The target is a bacterial carboxymuconolactone decarboxylase-like domain-containing protein.

Target sequence: MSNEEARKRTQETAKRLFAGGAKLDPPYLLWREFDRDLANDFSMFITGNLYSRTVLTLPERQMVACAMLAALRAGDELRLHVNAALNVGCDPKKLAEVFFQVATYAGMPAVNEALHVYKEVLTERGQWPLK

Starting nanobody, numbered sequentially along the chain: QVQLQESGGGLVQAGGSLRLSCAASGRTDDINVMGWFRKAPGKEREFVAAILLFYDVTYYADSVKGRFAFSRDNAKNTVYLQMNSLKPEDTAVYYCVAGELSSGSLRYYKKYNYWGQGTQVTVSS

Predicted starting complex, target first:
Amino acid sequence: MSNEEARKRTQETAKRLFAGGAKLDPPYLLWREFDRDLANDFSMFITGNLYSRTVLTLPERQMVACAMLAALRAGDELRLHVNAALNVGCDPKKLAEVFFQVATYAGMPAVNEALHVYKEVLTERGQWPLK
Amino acid sequence: QVQLQESGGGLVQAGGSLRLSCAASGRTDDINVMGWFRKAPGKEREFVAAILLFYDVTYYADSVKGRFAFSRDNAKNTVYLQMNSLKPEDTAVYYCVAGELSSGSLRYYKKYNYWGQGTQVTVSS
């Protein structure tokens, strides 16, 4: 794949994930402070090459990402990906169920933290309460 | 080394629309963000919108979200700000900005190295 093709795919996928103006600065800017080439390479690999694959739909990929970030207790990164999941059309009730499922491997503290993040994001988006 | 030329400002009635344009020329390869700030008399410069060029993703001030739409023509190094449902509070000089931002908030005016001359937008009640 040419660099131009990878860049175009990155932009197309990023528009879907991060549309609507997230409040958080994208982590790409932080990566770029350390190394411009690595920031571009990681963005093209993750956003352009991985998240553009169709074996999982983009909503499915974001639900998987949210589950993993909840289990890792990575609250700031989780907030970014909850927004991405909602942007790409994840059913908000399905996303809630994903967070409850985290209990089976990471316990209720991880679930509770994820639900707090989720409620905050839904509130900011004007989507709380559900329904 | 980057020149920014705005156009599209003017006088409009409340509830109306305007479309601002900004064409970038010169050494544009190193800029990674373009955006819009506005300044009303007696107020600080206010962030309006920005686009992170690598991702082609836009960010908006809360005060304009849902009313303004930022877009870019990749082939022309030109960005646009479609301003709908305008309010008297939107009256300001609008500045196109560009920078090679390496960290921090896209919303901070001091992070931008290149500024256009500004275009006046006046919204009458």

All structures and binding outcomes here are computer predictions, not laboratory measurements.

## Mutant 1

Asp56Thr with Gly104His is a predicted step down from the starting design, our first baseline. In the binder's CDR2 loop, Asp56 lies against target Gln11 and forms a salt bridge with Lys15, which neutral threonine cannot do. Gly104, in CDR3, only grazes target Asp25. The mutant has no reliable pose, so its contacts are unknown.

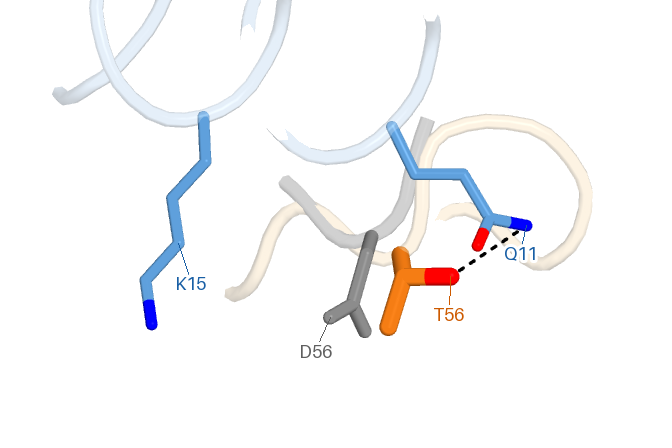
Asp56Thr beside Gln11 and Lys15, with the old side chain gray, the new one orange and target residues blue. The close-ups each come from a single predicted structure, whose polar contacts are dashed; a bond that most other predictions lack is treated as absent in the text.

## Mutant 2

If Phe54Trp and Thr58Ile are made, predicted binding improves. Tryptophan keeps phenylalanine's contacts with target Arg7, Gln11, Tyr28, Asn40 and Ser43, reaches Met44, and adds hydrogen bonds involving Arg7 and Ser43. Ile58 makes no consistent contact, so the larger ring is the likelier contributor. Both substitutions join the baseline.

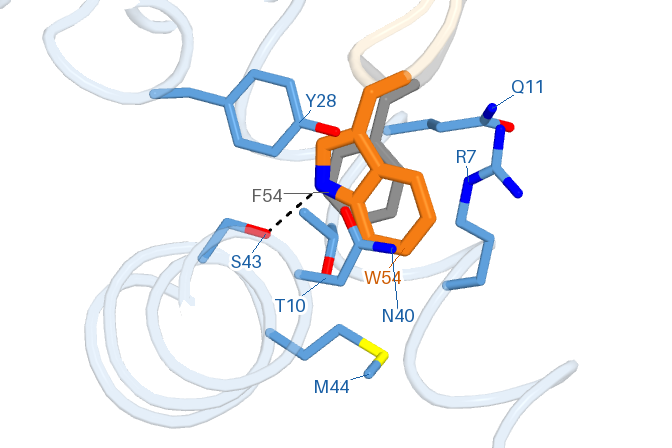
Phe54Trp among target Arg7, Gln11, Tyr28, Ser43 and Met44.

## Mutant 3

The Leu53Ile and Tyr55Asn mutant seems, by prediction, to bind far less strongly than the baseline. Leu53 is peripheral, but Tyr55 nestles among target Thr10, Ala14, Phe18, Pro26, Tyr28, Ser43 and Thr47. Small, polar asparagine probably cannot fill that largely nonpolar site, though no dependable pose emerges to show it.

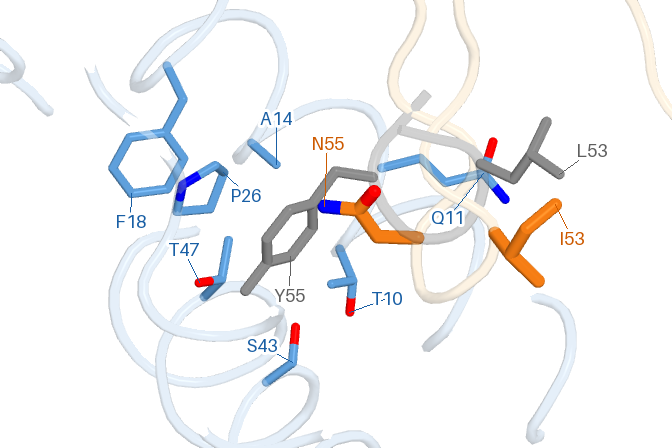
Tyr55Asn and Leu53Ile with target Thr10, Gln11, Ala14, Phe18 and Pro26.

## Mutant 4

For Trp54Gln with Ser103Ile, the prediction is a large regression. Glutamine gives up the broad ring that spans target Arg7, Tyr28 and Met44. Isoleucine adds bulk where CDR3's Ser103 meets target Leu29, Leu30 and Glu33. The model finds no convincing arrangement, and either change could be responsible.

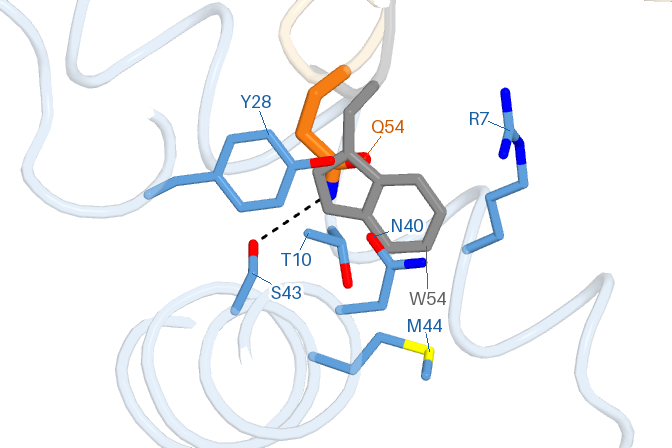
Trp54Gln near target Arg7, Tyr28, Asn40 and Met44.

## Mutant 5

Introduce Tyr55Ser and Gly104Arg, and predicted binding falls sharply. Serine would leave most of the tyrosine's site empty, while arginine might crowd the spot where the Gly104 backbone hydrogen-bonds to target Asp25. Both explanations are inferences, since the pose is uncertain.

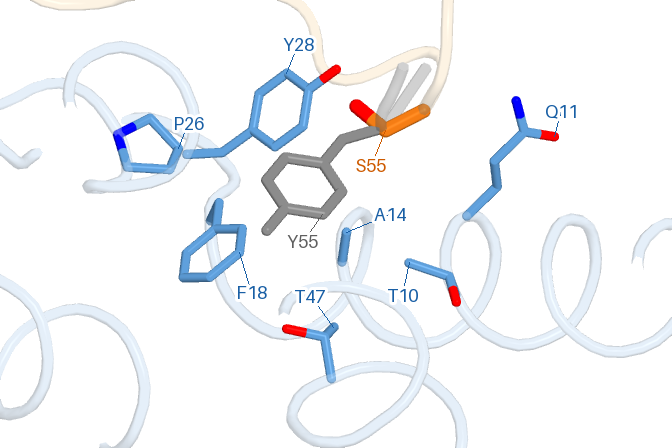
Tyr55Ser laid onto the baseline's pose, near target Ala14, Phe18, Pro26 and Tyr28.

## Mutant 6

With Leu52Ile and Ser102Val, the model suggests stronger binding than the baseline. Isoleucine keeps leucine's hydrophobic contacts with target Pro26 and Leu29. Val102 leaves target Glu33 and just brushes Leu29, while binder Leu101 and the Ser103 side chain engage Glu33. Binder Tyr59 also gains a hydrogen bond to the backbone of target Phe18. The benefit may come from these adjustments nearby. This becomes the baseline.

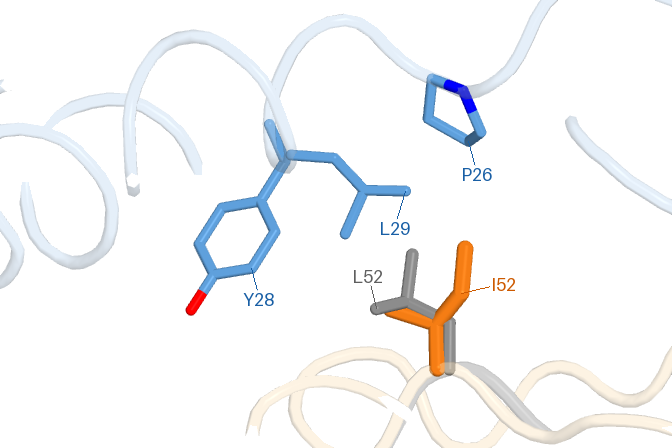
Leu52Ile against target Pro26, Tyr28 and Leu29.

## Mutant 7

Ile52Pro plus Gly104Ala brings a steep predicted decline, with no trustworthy pose. Proline restricts the backbone and removes its amide hydrogen, which could distort CDR2 where Ile52 meets target Pro26 and Leu29. Alanine may also limit the flexibility of CDR3 beside target Asp25.

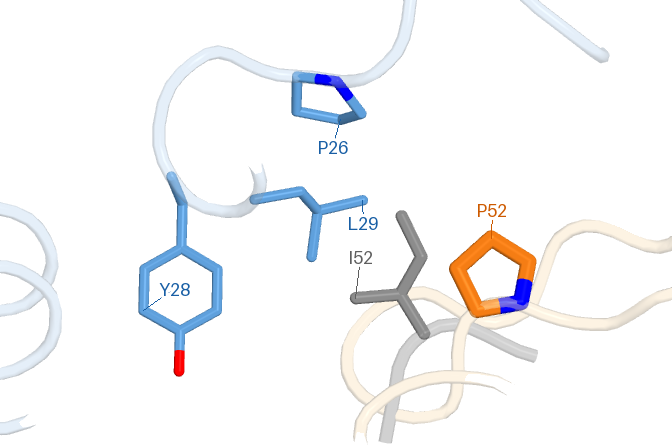
Ile52Pro beside target Pro26, Tyr28 and Leu29.

## Mutant 8

Making Trp54His and Asp56Tyr would probably weaken binding greatly. Histidine offers a smaller, more polar ring to target Arg7, Tyr28 and Met44, and tyrosine forfeits the salt bridge to target Lys15. The model cannot place this mutant confidently, and the pairing leaves the cause open.

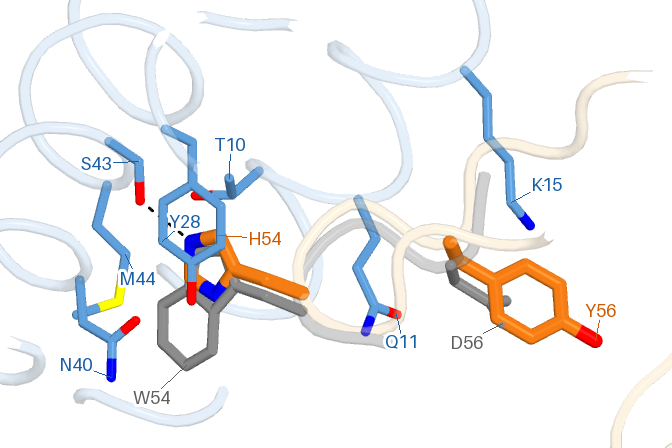
Trp54His and Asp56Tyr with target Gln11, Lys15, Tyr28 and Met44.

## Mutant 9

The Asp30Lys and Gly104Lys mutant appears to bind less strongly in the model. Asp30, in CDR1, forms a salt bridge with target Arg36. Lysine instead brings a like charge near Arg32 and Arg36 and hardly engages them, a plausible cost. Lys104 only skims target Asp25, as glycine does.

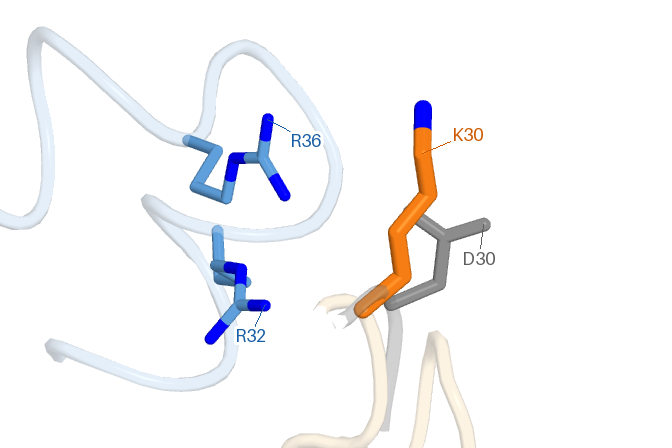
Asp30Lys near target Arg32 and Arg36.

## Mutant 10

Tyr59Asn with Ser103Val is a predicted regression. The shorter Asn59 loses tyrosine's hydrogen bond to the backbone of target Phe18. Val103 still touches target Glu33, but has no hydroxyl to bond with it and loses contact with Leu29. Either loss could matter.

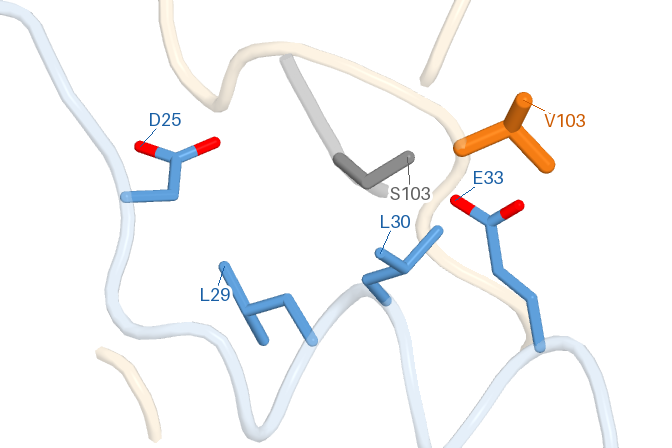
Ser103Val among target Asp25, Leu29, Leu30 and Glu33.

## Mutant 11

If Trp54Phe and Gly104Arg go in, binding is expected to suffer badly. Phenylalanine stays against target Arg7, Tyr28 and Asn40, but loses Met44 and the hydrogen bond to Ser43. Arg104 gains nothing at target Asp25, and binder Asn32 loses its hydrogen bond to target Arg32. This fits a preference for tryptophan, though the arginine may share the blame.

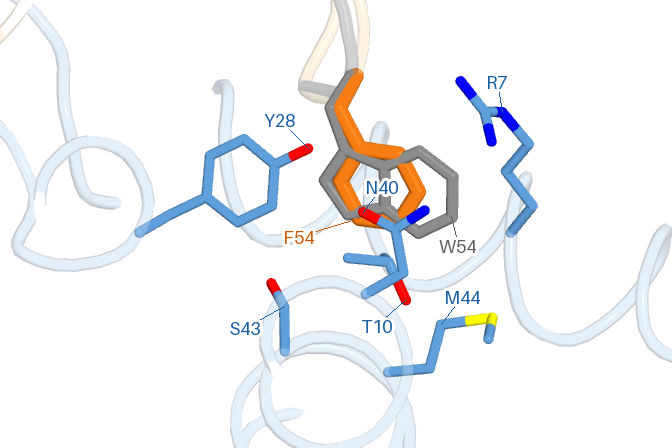
Trp54Phe with target Arg7, Tyr28, Ser43 and Met44.

## Mutant 12

Leu101Ser with Gly104Asp seems to leave predicted binding about level with the baseline. Serine touches target Glu33 as leucine does, and Asp104 remains at the fringe of target Asp25. Neither position appears to contribute much in this pose, and the baseline stays.

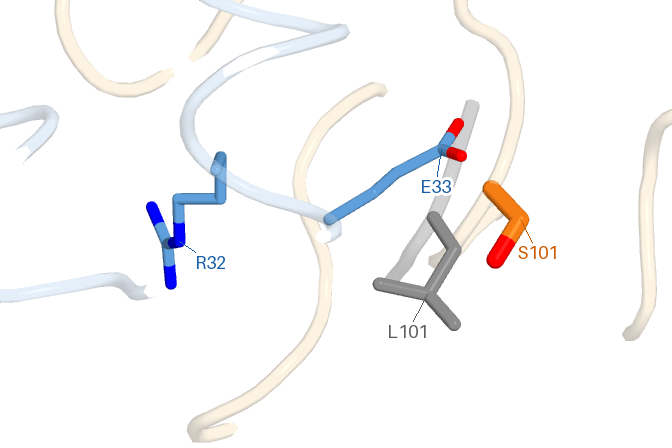
Leu101Ser beside target Arg32 and Glu33.

## Mutant 13

For Asp56Tyr with Leu106Ile, the prediction is a large improvement. Tyr56 gives up the salt bridge but still lies against target Gln11 and Lys15, whose long side chains can suit an aromatic face. In CDR3, Ile106 trades leucine's contacts with target Asp25 for hydrophobic Leu29.

Binder Trp54 adds contact with target Thr10, and Tyr55 gains a hydrogen bond to target Thr47. The Asp30 salt bridge goes, as do the hydrogen bonds from Asn32 to target Arg32 and from Trp54 to target Ser43, so better packing may outweigh these polar links. Both substitutions enter the baseline. Since mutant 8 also carries Tyr56, its decline now points more toward His54.

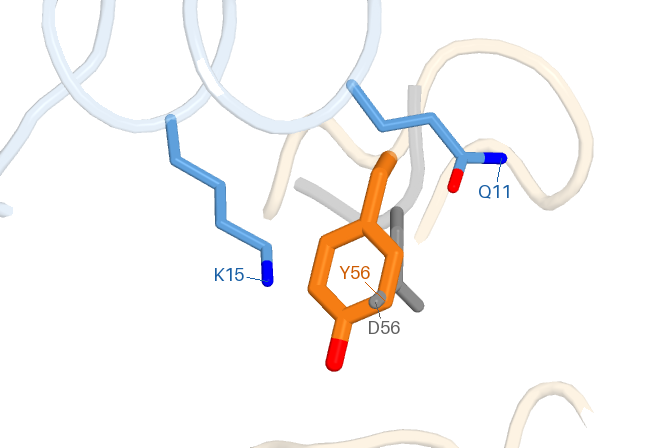
Asp56Tyr alongside target Gln11 and Lys15.

## Mutant 14

With Tyr56Ile and Ile106Arg, predicted binding drops a long way and the pose becomes unreliable. Isoleucine lacks the flat face that Tyr56 presents to target Gln11 and Lys15. Arginine puts a charge where Ile106 meets the nonpolar target Leu29. Both are plausible mismatches.

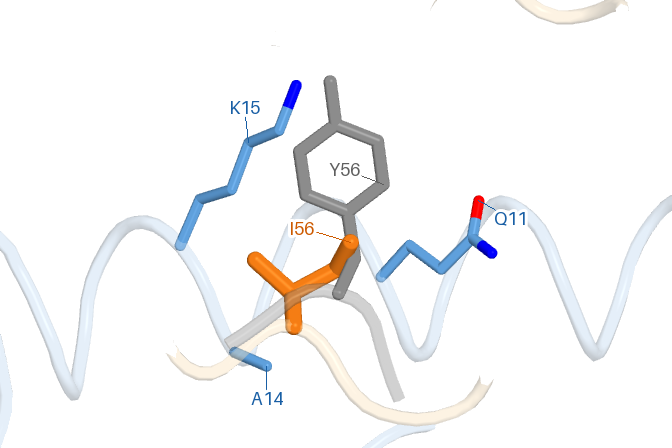
Tyr56Ile near target Gln11, Ala14 and Lys15.

## Mutant 15

The Leu101Arg and Gly104Ile mutant looks much weaker than the baseline in the prediction, with no settled pose. Leu101 only brushes target Leu29, while the Gly104 backbone hydrogen-bonds to target Asp25. Branched isoleucine might disturb that loop, but aspartate is tolerated there in mutant 12, and the contacts do not clearly explain the drop.

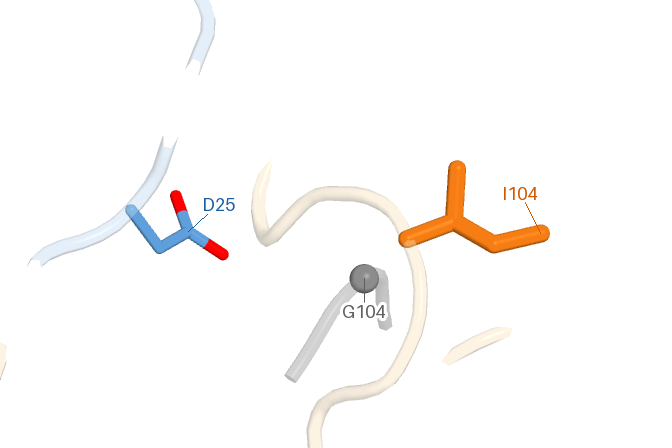
Gly104Ile next to target Asp25.

## Mutant 16

Tyr55Ser with Ile106Lys is another large predicted regression. Serine removes the ring lying among target Ala14, Pro26 and Tyr28, and is probably too short to bond with Thr47. Lysine brings charge to the contact with target Leu29. No credible pose is available to separate the effects.

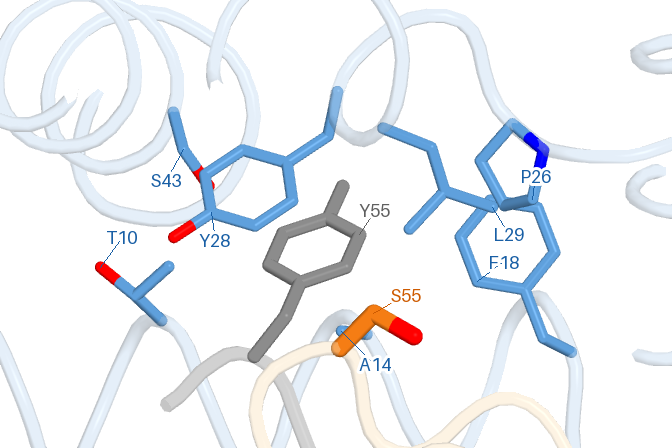
Tyr55Ser among target Thr10, Ala14, Phe18, Pro26 and Tyr28.

## Mutant 17

If Leu53Tyr and Tyr55Phe are made, predicted binding is heavily compromised. Tyr53, like leucine, only grazes target Gln11. Phe55 occupies much the same site as tyrosine, but loses contact with target Thr10 and the hydrogen bond to Thr47. Binder Glu100 also loses its salt bridge to target Arg32. The tyrosine hydroxyl may matter, though an indirect effect of Tyr53 remains possible.

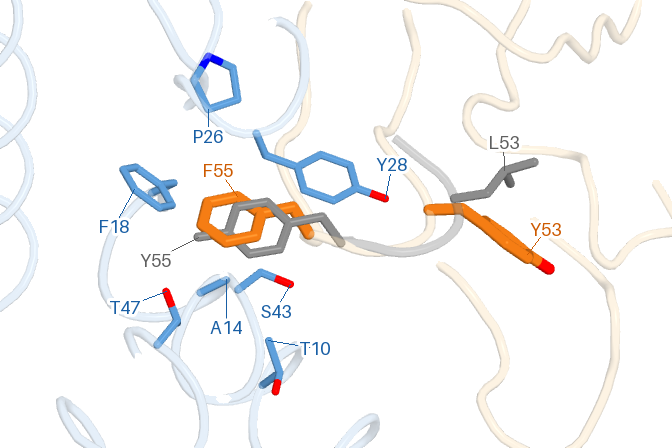
Tyr55Phe and Leu53Tyr with target Thr10, Ala14, Tyr28 and Thr47.

## What this target wants

The best design is mutant 13, which carries Leu52Ile, Phe54Trp, Asp56Tyr, Thr58Ile, Ser102Val and Leu106Ile. It is predicted to bind far better than the starting nanobody, with a confidently modelled interface.

Final sequence: QVQLQESGGGLVQAGGSLRLSCAASGRTDDINVMGWFRKAPGKEREFVAAIILWYYVIYYADSVKGRFAFSRDNAKNTVYLQMNSLKPEDTAVYYCVAGELVSGSIRYYKKYNYWGQGTQVTVSS

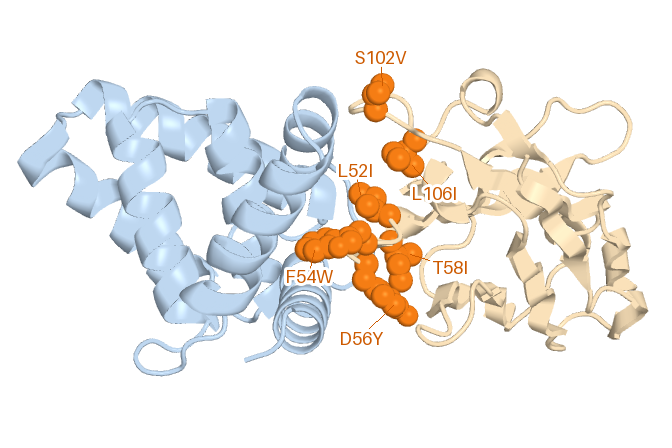
The final complex, with the target pale blue, the binder pale orange and side chains that differ from the start as orange spheres.

The predictions favor an aromatic core in CDR2: Trp54 spanning target Arg7, Tyr28 and Met44, Tyr55 filling the neighboring site and bonding to Thr47, and Tyr56 lying along Gln11 and Lys15. They also favor isoleucines at binder positions 52 and 106, both against target Leu29. Around this core, binder Tyr59, Ser103 and the Gly104 backbone hydrogen-bond to target Asp25, while Glu100 and Asp62 pair with target Arg32 and Lys23.

The predictions argue against smaller side chains at binder positions 54 and 55, proline at 52, and positive charge at 30 or 106. Glycine is the safest choice at 104, where only the aspartate mutant holds level. Because substitutions are always made in pairs, each preference is an inference, and those at 54 and 55 have the most consistent support.